# Editing an antibody Fv against a Bacillota integrase DNA-binding domain-containing protein

Target, an integrase DNA-binding domain-containing protein from Bacillota: MISKRRDDKCRVLQQGEWQEPSGRYRYKYTDSLGKRKILYSWRLKEADKMPEGKRADLSLREKERKVQSLQMQGITGSNI

Starting Fv, numbered sequentially along each chain: VH: EVQLLESGGGLEQPGGSLRLSCVVSGFSISNHWLNWVRQAPGKGLEWVAIISSGGGKTYHADSVKGRFTISRDDSKNTLFLQMNNLRAEDTAVYYCTTSDYDDKYLSFDFWGQGTLVTVSS VL: DIVMTQSPLSLPVSPGEPASISCRSTQSLESKDLEHLDWYLQKPGQSPQLLIYLVLQQASGVPDRFSGSGSGTYFTLKISRVEAEDFGVYYCVQGLRLPFTFGQGTKLEIK

The two are predicted to dock like this:
Amino acid sequence: MISKRRDDKCRVLQQGEWQEPSGRYRYKYTDSLGKRKILYSWRLKEADKMPEGKRADLSLREKERKVQSLQMQGITGSNI
Amino acid sequence: EVQLLESGGGLEQPGGSLRLSCVVSGFSISNHWLNWVRQAPGKGLEWVAIISSGGGKTYHADSVKGRFTISRDDSKNTLFLQMNNLRAEDTAVYYCTTSDYDDKYLSFDFWGQGTLVTVSS
Amino acid sequence: DIVMTQSPLSLPVSPGEPASISCRSTQSLESKDLEHLDWYLQKPGQSPQLLIYLVLQQASGVPDRFSGSGSGTYFTLKISRVEAEDFGVYYCVQGLRLPFTFGQGTKLEIK
Repeated sequence: MISKRRDDKCRVLQQGEWQEPSGRYRYKYTDSLGKRKILYSWRLKEADKMPEGKRADLSLREKERKVQSLQMQGITGSNI
Repeated sequence: EVQLLESGGGLEQPGGSLRLSCVVSGFSISNHWLNWVRQAPGKGLEWVAIISSGGGKTYHADSVKGRFTISRDDSKNTLFLQMNNLRAEDTAVYYCTTSDYDDKYLSFDFWGQGTLVTVSS
Repeated sequence: DIVMTQSPLSLPVSPGEPASISCRSTQSLESKDLEHLDWYLQKPGQSPQLLIYLVLQQASGVPDRFSGSGSGTYFTLKISRVEAEDFGVYYCVQGLRLPFTFGQGTKLEIK
């Protein structure tokens, strides 16, 4: 039986999401130009707190939504 | 809050020495890489030195190599820069900065307010 | 050493106008699907602060009017509508190889 990937809080990670051994989250995707890109954050969700000593940063899923919004703009913009 | 506080700047003659300190509060530096970055008056930013978490690795810019030594004392949560054989071109505001240890990428995450070093020719 | 070259060095704008700052490196900043280019803003009388890291990722609290783009050796920071709080000196920085190197700075100033 194959388990879904989970973070250190047992939350299910979505396609492209990973939590590194350090606890840092990453999201790999391909942009509208076909280039592989990676997003990082110490937080998965907006409600998560930053670890002590880390600079304030957006959660991973907030960054994912911004990237998805930009890809939708490229799909509907001059490239279509 | 996180606060980085540099001290030890001042006026010195060429050939002289100064020791800068940066006291960190709000978190332990033990898991962080630490940097010095300087800015000559009216000029841009220049990276000076970096020290690894644990202190096992140090790197210095060529302009200061052999004259400056970065060090840390984690029991005091403090970063140091020993500056020997000072030159007029070392005149700058010196900032301490922290970076997360990571083999993926490095950024200058927190910055102090800086301490001014003036070397009169 | 990787040399970082910014253009323009001075950029007078009026509030409400867009601004665009470029940064060019003498070597590719790409490694393992990351582009090691960050942007910092130094407001007058203040320490530098991280604005954008890894080309396009906004630091927390950075308004959506700031955007970064680019790859390889050429990168751009854009401000869609300059506001009064945006004036200061912008620096690009490569974090790929020691020594870490800054661009010369671009002073965004009121026209």

Every structure and effect reported here is a computed prediction, not a measurement.

## Variant 1

The edits are heavy D102E/light Y53F. Heavy Asp102 forms a salt bridge with target Arg24, close to target Glu20. Light Tyr53 lies against target Arg55 and hydrogen-bonds to Asp57 and Lys63.

After these edits, the binder is predicted to hold the target more loosely than the starting design, which remains the baseline. No reliable pose emerges. Losing the tyrosine hydroxyl is a plausible cause, though the longer acid may contribute.

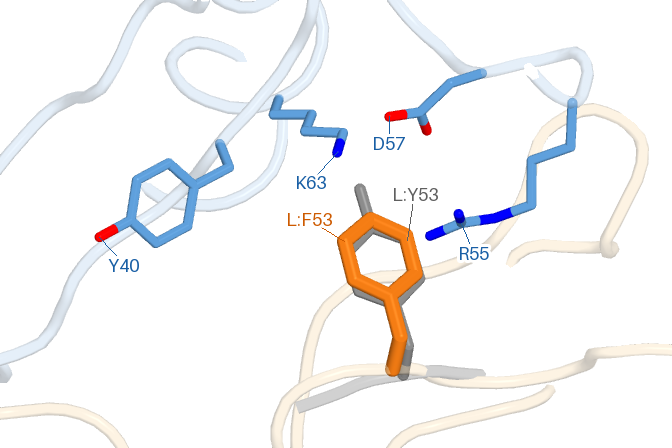
Light Y53F, with the old side chain in gray, the new one in orange, and target Tyr40, Arg55, Asp57 and Lys63 in blue. Dashes in these pictures mark polar contacts in a single prediction; only those that persist from model to model count as bonds in the text.

## Variant 2

The edits are heavy S107T/light D33Y. Heavy Ser107 grazes target Arg55, and light Asp33 rests on target Arg36 and Ile38.

Owing to this pair, the modelled complex strengthens, and both edits enter the baseline. Light Tyr33 covers target Lys28, Arg36, Lys37 and Ile38, with a backbone-to-backbone hydrogen bond to Ile38, while heavy Thr107 still only grazes Arg55. An aromatic ring probably suits these long side chains, although neither edit is tested alone.

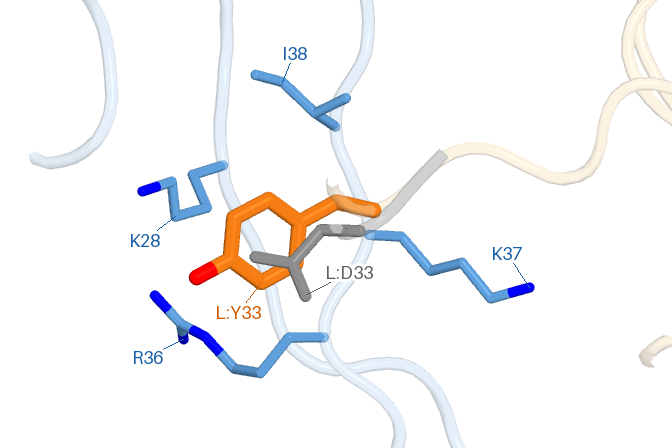
Light D33Y beside target Lys28, Arg36, Lys37 and Ile38.

## Variant 3

Heavy N31D/light Y53A replaces an asparagine with no steady target contact and the tyrosine that engages target Arg55, Asp57 and Lys63.

Relative to the baseline, the edits make the predicted interaction far weaker. The binder cannot be placed with confidence. Alanine has neither ring nor hydroxyl, so the light-chain edit is the likelier cause.

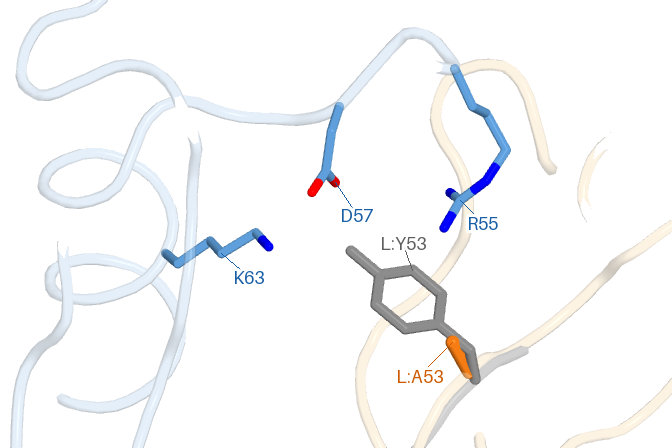
Light Y53A laid onto the baseline pose, with target Arg55, Asp57 and Lys63.

## Variant 4

The edits are heavy K104N/light Y33D. Heavy Lys104 forms a salt bridge with target Glu20 and touches Tyr40. Light Tyr33 covers target Lys28 and Arg36 through Ile38.

The pair appears highly detrimental to predicted binding. No dependable pose is available, and the lost positive charge, the lost ring or both could be responsible.

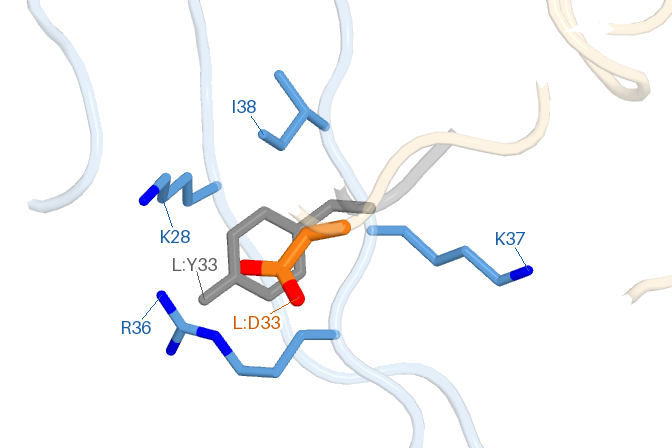
Light Y33D with target Lys28, Arg36, Lys37 and Ile38.

## Variant 5

Light Y33D/Q57N changes the same tyrosine over target Lys28 and Arg36 through Ile38, along with a glutamine that brushes target Leu39 and Lys63.

This variant is expected to leave the binder much less able to bind. Its pose is again uncertain. Two large losses now share light Y33D, which suggests that the ring matters, though each includes a second edit.

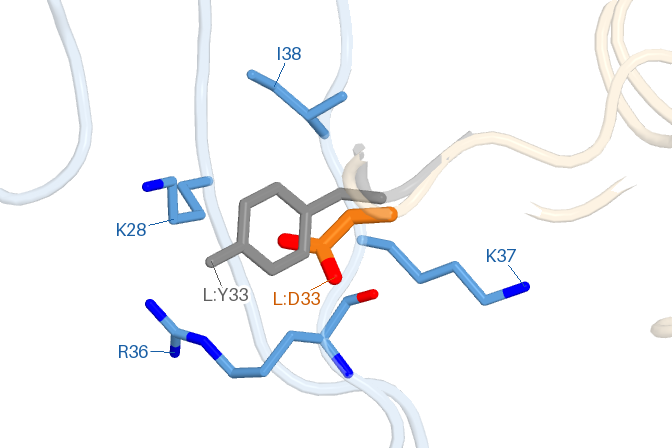
Light Y33D laid onto the baseline pose, with target Lys28, Arg36, Lys37 and Ile38.

## Variant 6

The edits are heavy F27N/K104Y. Heavy Phe27 sits against target Gly53, and heavy Lys104 engages target Glu20 and Tyr40.

After both changes, the binder is predicted to grip far more loosely than the baseline does. The new contacts cannot be read reliably. Tyrosine cannot keep the salt bridge and asparagine offers less nonpolar surface, so either may be costly.

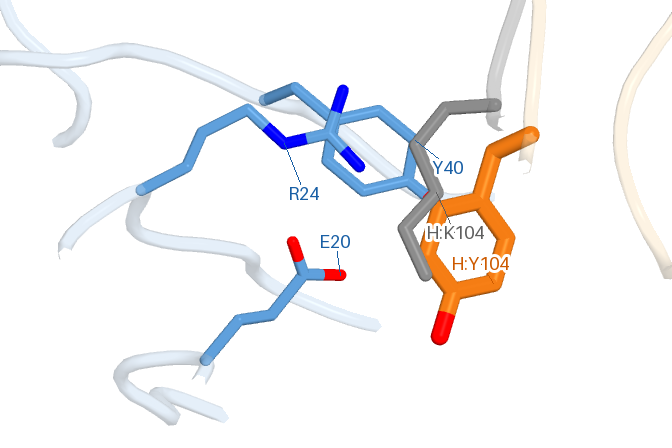
Heavy K104Y near target Glu20, Arg24 and Tyr40.

## Variant 7

In heavy K104L/light E35D, the original lysine pairs with target Glu20 and touches Tyr40, while the original glutamate forms a salt bridge with target Lys37.

Owing to these edits, the computed complex weakens greatly, and no trustworthy pose results. Leucine is uncharged and aspartate has less reach than glutamate, so both salt bridges may suffer.

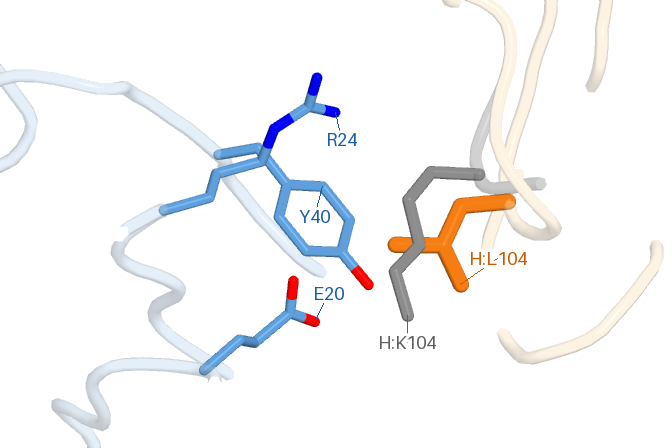
Heavy K104L near target Glu20, Arg24 and Tyr40.

## Variant 8

The single edit is light A59L, in CDR-L2, where alanine scarcely reaches target Arg55.

Relative to the baseline, it makes the predicted interaction stronger, and it is carried forward. Light Leu59 settles against target Arg55 and Asp57, probably filling space that alanine leaves open. Light Tyr53 and Gln57 gain hydrogen bonds to the target backbone at Tyr40 and Ile38, respectively. The gain comes even though heavy Lys104 loses its salt bridge and light Tyr33 gives up some contacts.

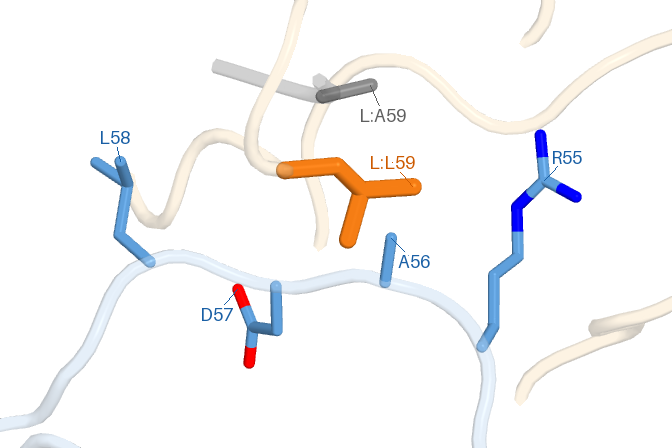
Light A59L beside target Arg55, Ala56, Asp57 and Leu58.

## Variant 9

Heavy K104Y now comes alone. In the current baseline, this CDR-H3 lysine lies against target Tyr40.

The edit appears detrimental to binding in the prediction. The new tyrosine contacts target Glu20 in place of Tyr40. A flexible, positive side chain may be preferable near that acid even without a steady salt bridge.

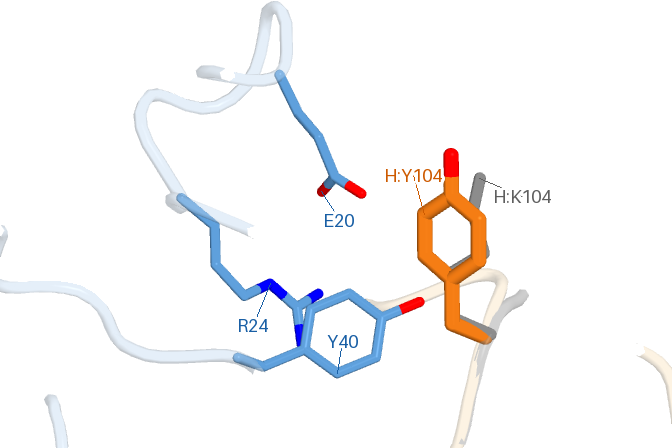
Heavy K104Y with target Glu20, Arg24 and Tyr40.

## Variant 10

The edits are light L34V/G95L. Light Leu34 touches target Tyr40, while light Gly95, in CDR-L3, has no steady target contact.

This variant is expected to leave the binder better able to bind, and it becomes the baseline. Light Val34 meets target Ile38, and light Leu95 makes no lasting contact. Light Tyr33 regains target Lys28 and Lys37, and heavy Lys104 reaches target Arg24. The loops may be seated better, but the two contributions cannot be separated.

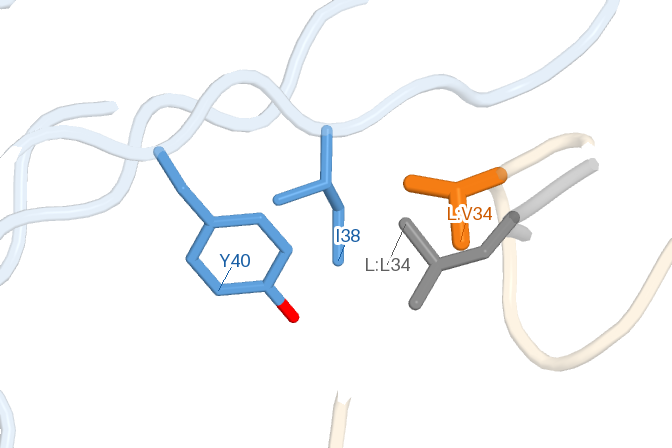
Light L34V with target Ile38 and Tyr40.

## Variant 11

Heavy S53A/K104E alters a CDR-H2 serine without steady target contact and the lysine resting on target Arg24 and Tyr40.

After these edits, the modelled binder holds on more loosely than the baseline does. Heavy Ala53 stays off the target. Heavy Glu104 still touches target Tyr40 but sits close to Glu20, suggesting repulsion between the acids.

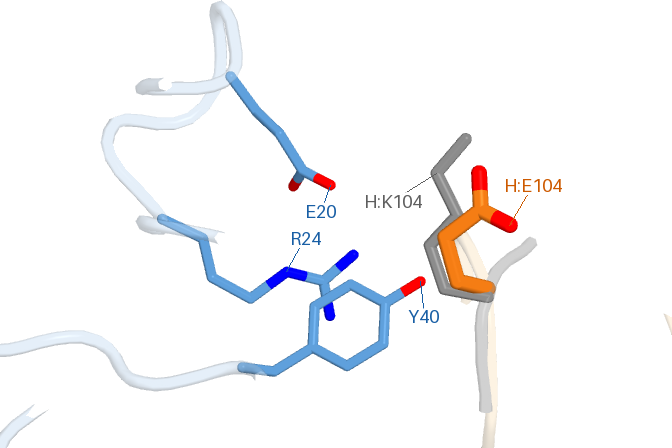
Heavy K104E near target Glu20, Arg24 and Tyr40.

## Variant 12

The edits are heavy D109E/light L59M. Both original residues press against target Arg55, and heavy Asp109 also forms a salt bridge with it.

Owing to the pair, the predicted complex weakens sharply. Both new residues touch target Arg55, but that arginine loses the salt bridge, a hydrogen bond from heavy Thr107 and contact with light Leu50. The site seems to need precise geometry, since even these conservative edits together disturb it.

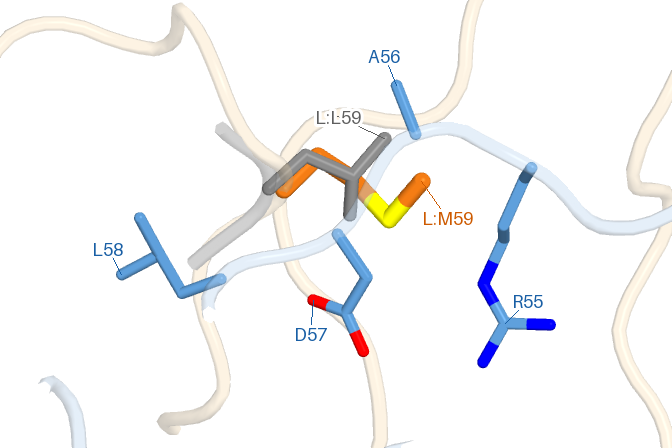
Light L59M beside target Arg55, Ala56, Asp57 and Leu58.

## Variant 13

The edits are heavy G26N/light Y53P. Heavy Gly26 skims target Glu52. Light Tyr53 lies against target Arg55 and Asp57 and hydrogen-bonds to Asp57, Lys63 and the Tyr40 backbone.

Relative to the baseline, the computed interaction is far weaker. Heavy Asn26 has no steady contact, and light Pro53 retains only target Arg55. The missing hydrogen bonds probably account for much of the loss, and proline may also distort the framework.

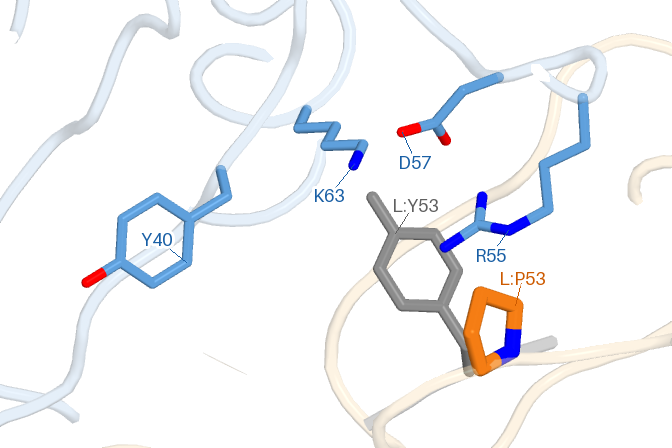
Light Y53P with target Tyr40, Arg55, Asp57 and Lys63.

## Variant 14

Light Y53D/L59G replaces two residues that flank target Arg55, including the tyrosine bonded to target Tyr40, Asp57 and Lys63.

The combination appears severely detrimental to modelled binding. Light Asp53 forms a salt bridge with target Arg55, while light Gly59 falls out of contact. The new charge pair apparently cannot replace the lost packing and hydrogen bonds.

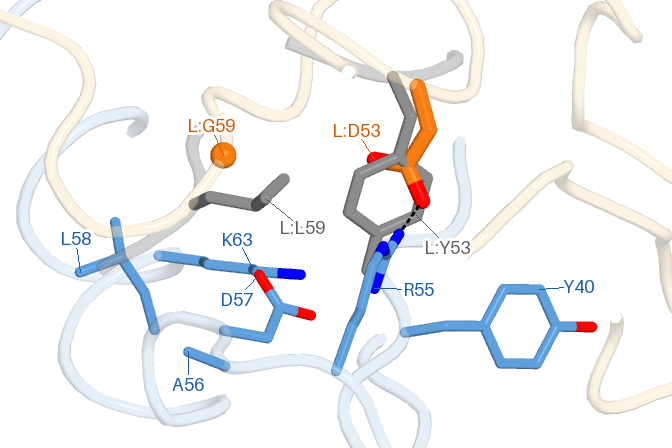
Light Y53D/L59G with target Tyr40, Arg55 through Leu58, and Lys63.

## Variant 15

Heavy K104E is tested alone, replacing the lysine that contacts target Arg24 and Tyr40.

This variant is predicted to leave the binder less able to bind. Heavy Glu104 only brushes target Glu20, Arg24 and Tyr40, and light Val34 loses target Ile38. The edit is thus unfavorable without heavy S53A, plausibly through poorer packing and a negative charge near target Glu20.

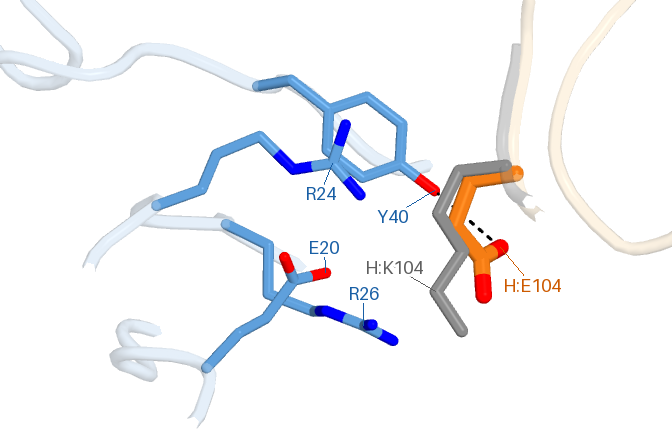
Heavy K104E with target Glu20, Arg24, Arg26 and Tyr40.

## Variant 16

The edits are heavy F110R/light Y33V. Heavy Phe110 rests on target Lys54 and Arg55. Light Tyr33 covers target Lys28 and Arg36 through Ile38, with a backbone hydrogen bond to Ile38.

After these edits, the predicted hold is far looser than the baseline's. Heavy Arg110 still touches target Arg55 and bonds to the backbone of Gly53 and Lys54. Light Val33 keeps only its packing against target Arg36 and Ile38. Reduced coverage and added positive charge beside a basic loop are both plausible causes.

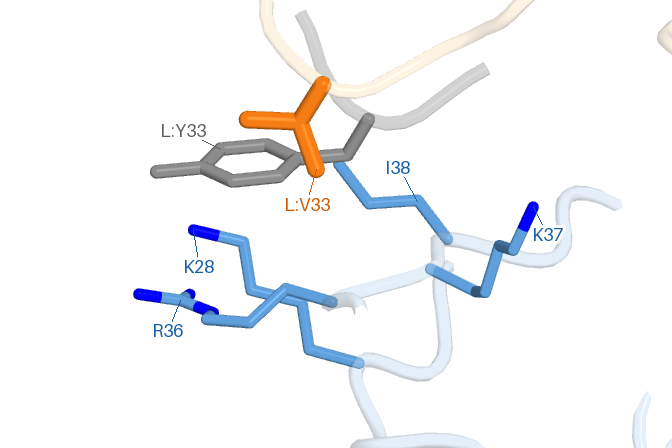
Light Y33V beside target Lys28, Arg36, Lys37 and Ile38.

## Variant 17

Heavy F27P/light L59I changes the phenylalanine against target Gly53 and the leucine against target Arg55.

With these edits, the modelled complex stays about as stable as before, and the baseline is unchanged. Heavy Pro27 touches target Glu52 and Gly53, while light Ile59 only skims target Arg55 through Leu58. Both nonpolar replacements may be tolerated, or a gain at one may offset a loss at the other.

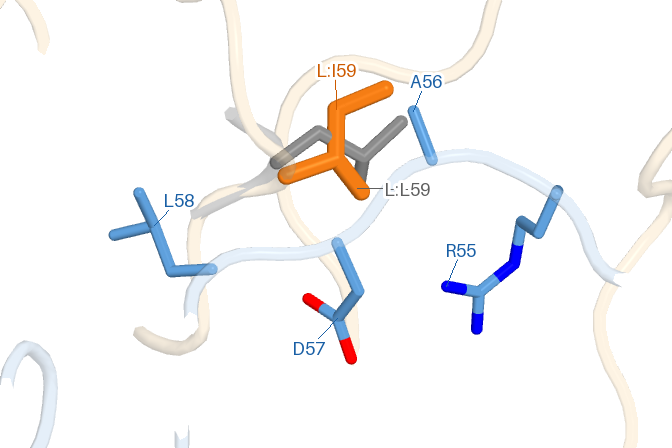
Light L59I beside target Arg55, Ala56, Asp57 and Leu58.

## Variant 18

The edit is heavy G54N, at a CDR-H2 glycine with no steady target contact.

Relative to the baseline, it makes the predicted interaction neither stronger nor weaker, and it is not kept. The asparagine also stays clear of the target, which probably explains the result.

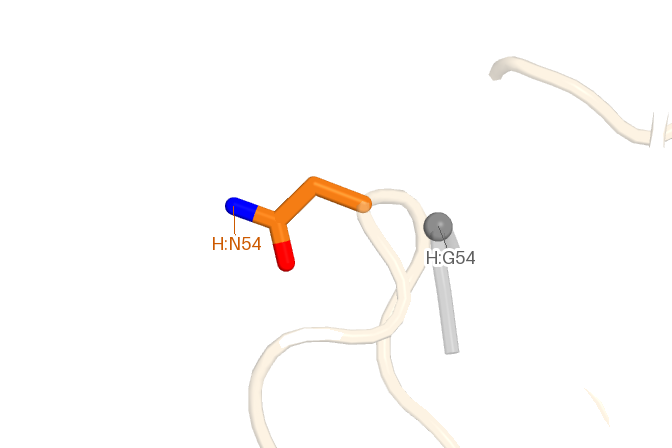
Heavy G54N, with no target residue close enough to draw.

## The resulting design

The best design is variant 10, which carries heavy S107T and light D33Y/L34V/A59L/G95L. It is predicted to bind far better than the start, with a confidently modelled interface.

Its sequence: VH: EVQLLESGGGLEQPGGSLRLSCVVSGFSISNHWLNWVRQAPGKGLEWVAIISSGGGKTYHADSVKGRFTISRDDSKNTLFLQMNNLRAEDTAVYYCTTSDYDDKYLTFDFWGQGTLVTVSS VL: DIVMTQSPLSLPVSPGEPASISCRSTQSLESKYVEHLDWYLQKPGQSPQLLIYLVLQQLSGVPDRFSGSGSGTYFTLKISRVEAEDFGVYYCVQLLRLPFTFGQGTKLEIK

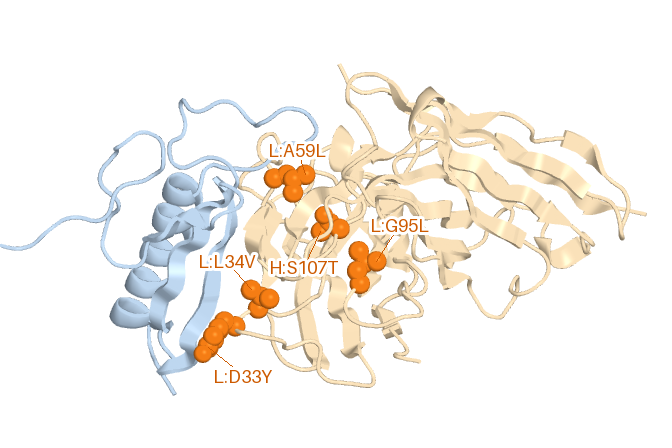
The whole final complex, with the target in pale blue, the binder in pale orange and side chains that differ from the start as orange spheres.

## What this target wants from a binder

The predictions favor a close fit around target Arg55, built from a short acid at heavy 109, phenylalanine at heavy 110, threonine at heavy 107 and leucines at light 50 and 59. Light A59L is the only gain traced to a single edit. Light 53 favors tyrosine, whose ring meets this arginine and whose hydroxyl can bond to target Asp57 and Lys63.

Along the target strand from Arg36 to Tyr40, the favored residues are tyrosine at light 33, a hydrogen-bonding glutamine at light 57, and valine at light 34 together with leucine at light 95. Heavy 104 favors lysine, long and positive, near target Glu20, Arg24 and Tyr40. Heavy Asp100, heavy Asp102 and light Asp64 pair with target Lys54, Arg24 and Lys66, respectively, though their individual worth is untested.

The predictions argue against glutamate or tyrosine at heavy 104. Less directly, paired edits argue against replacing light Tyr53, shrinking light Tyr33, lengthening heavy Asp109 or placing a positive charge at heavy 110. Above all, they favor keeping the packing and hydrogen bonds around target Arg55 intact.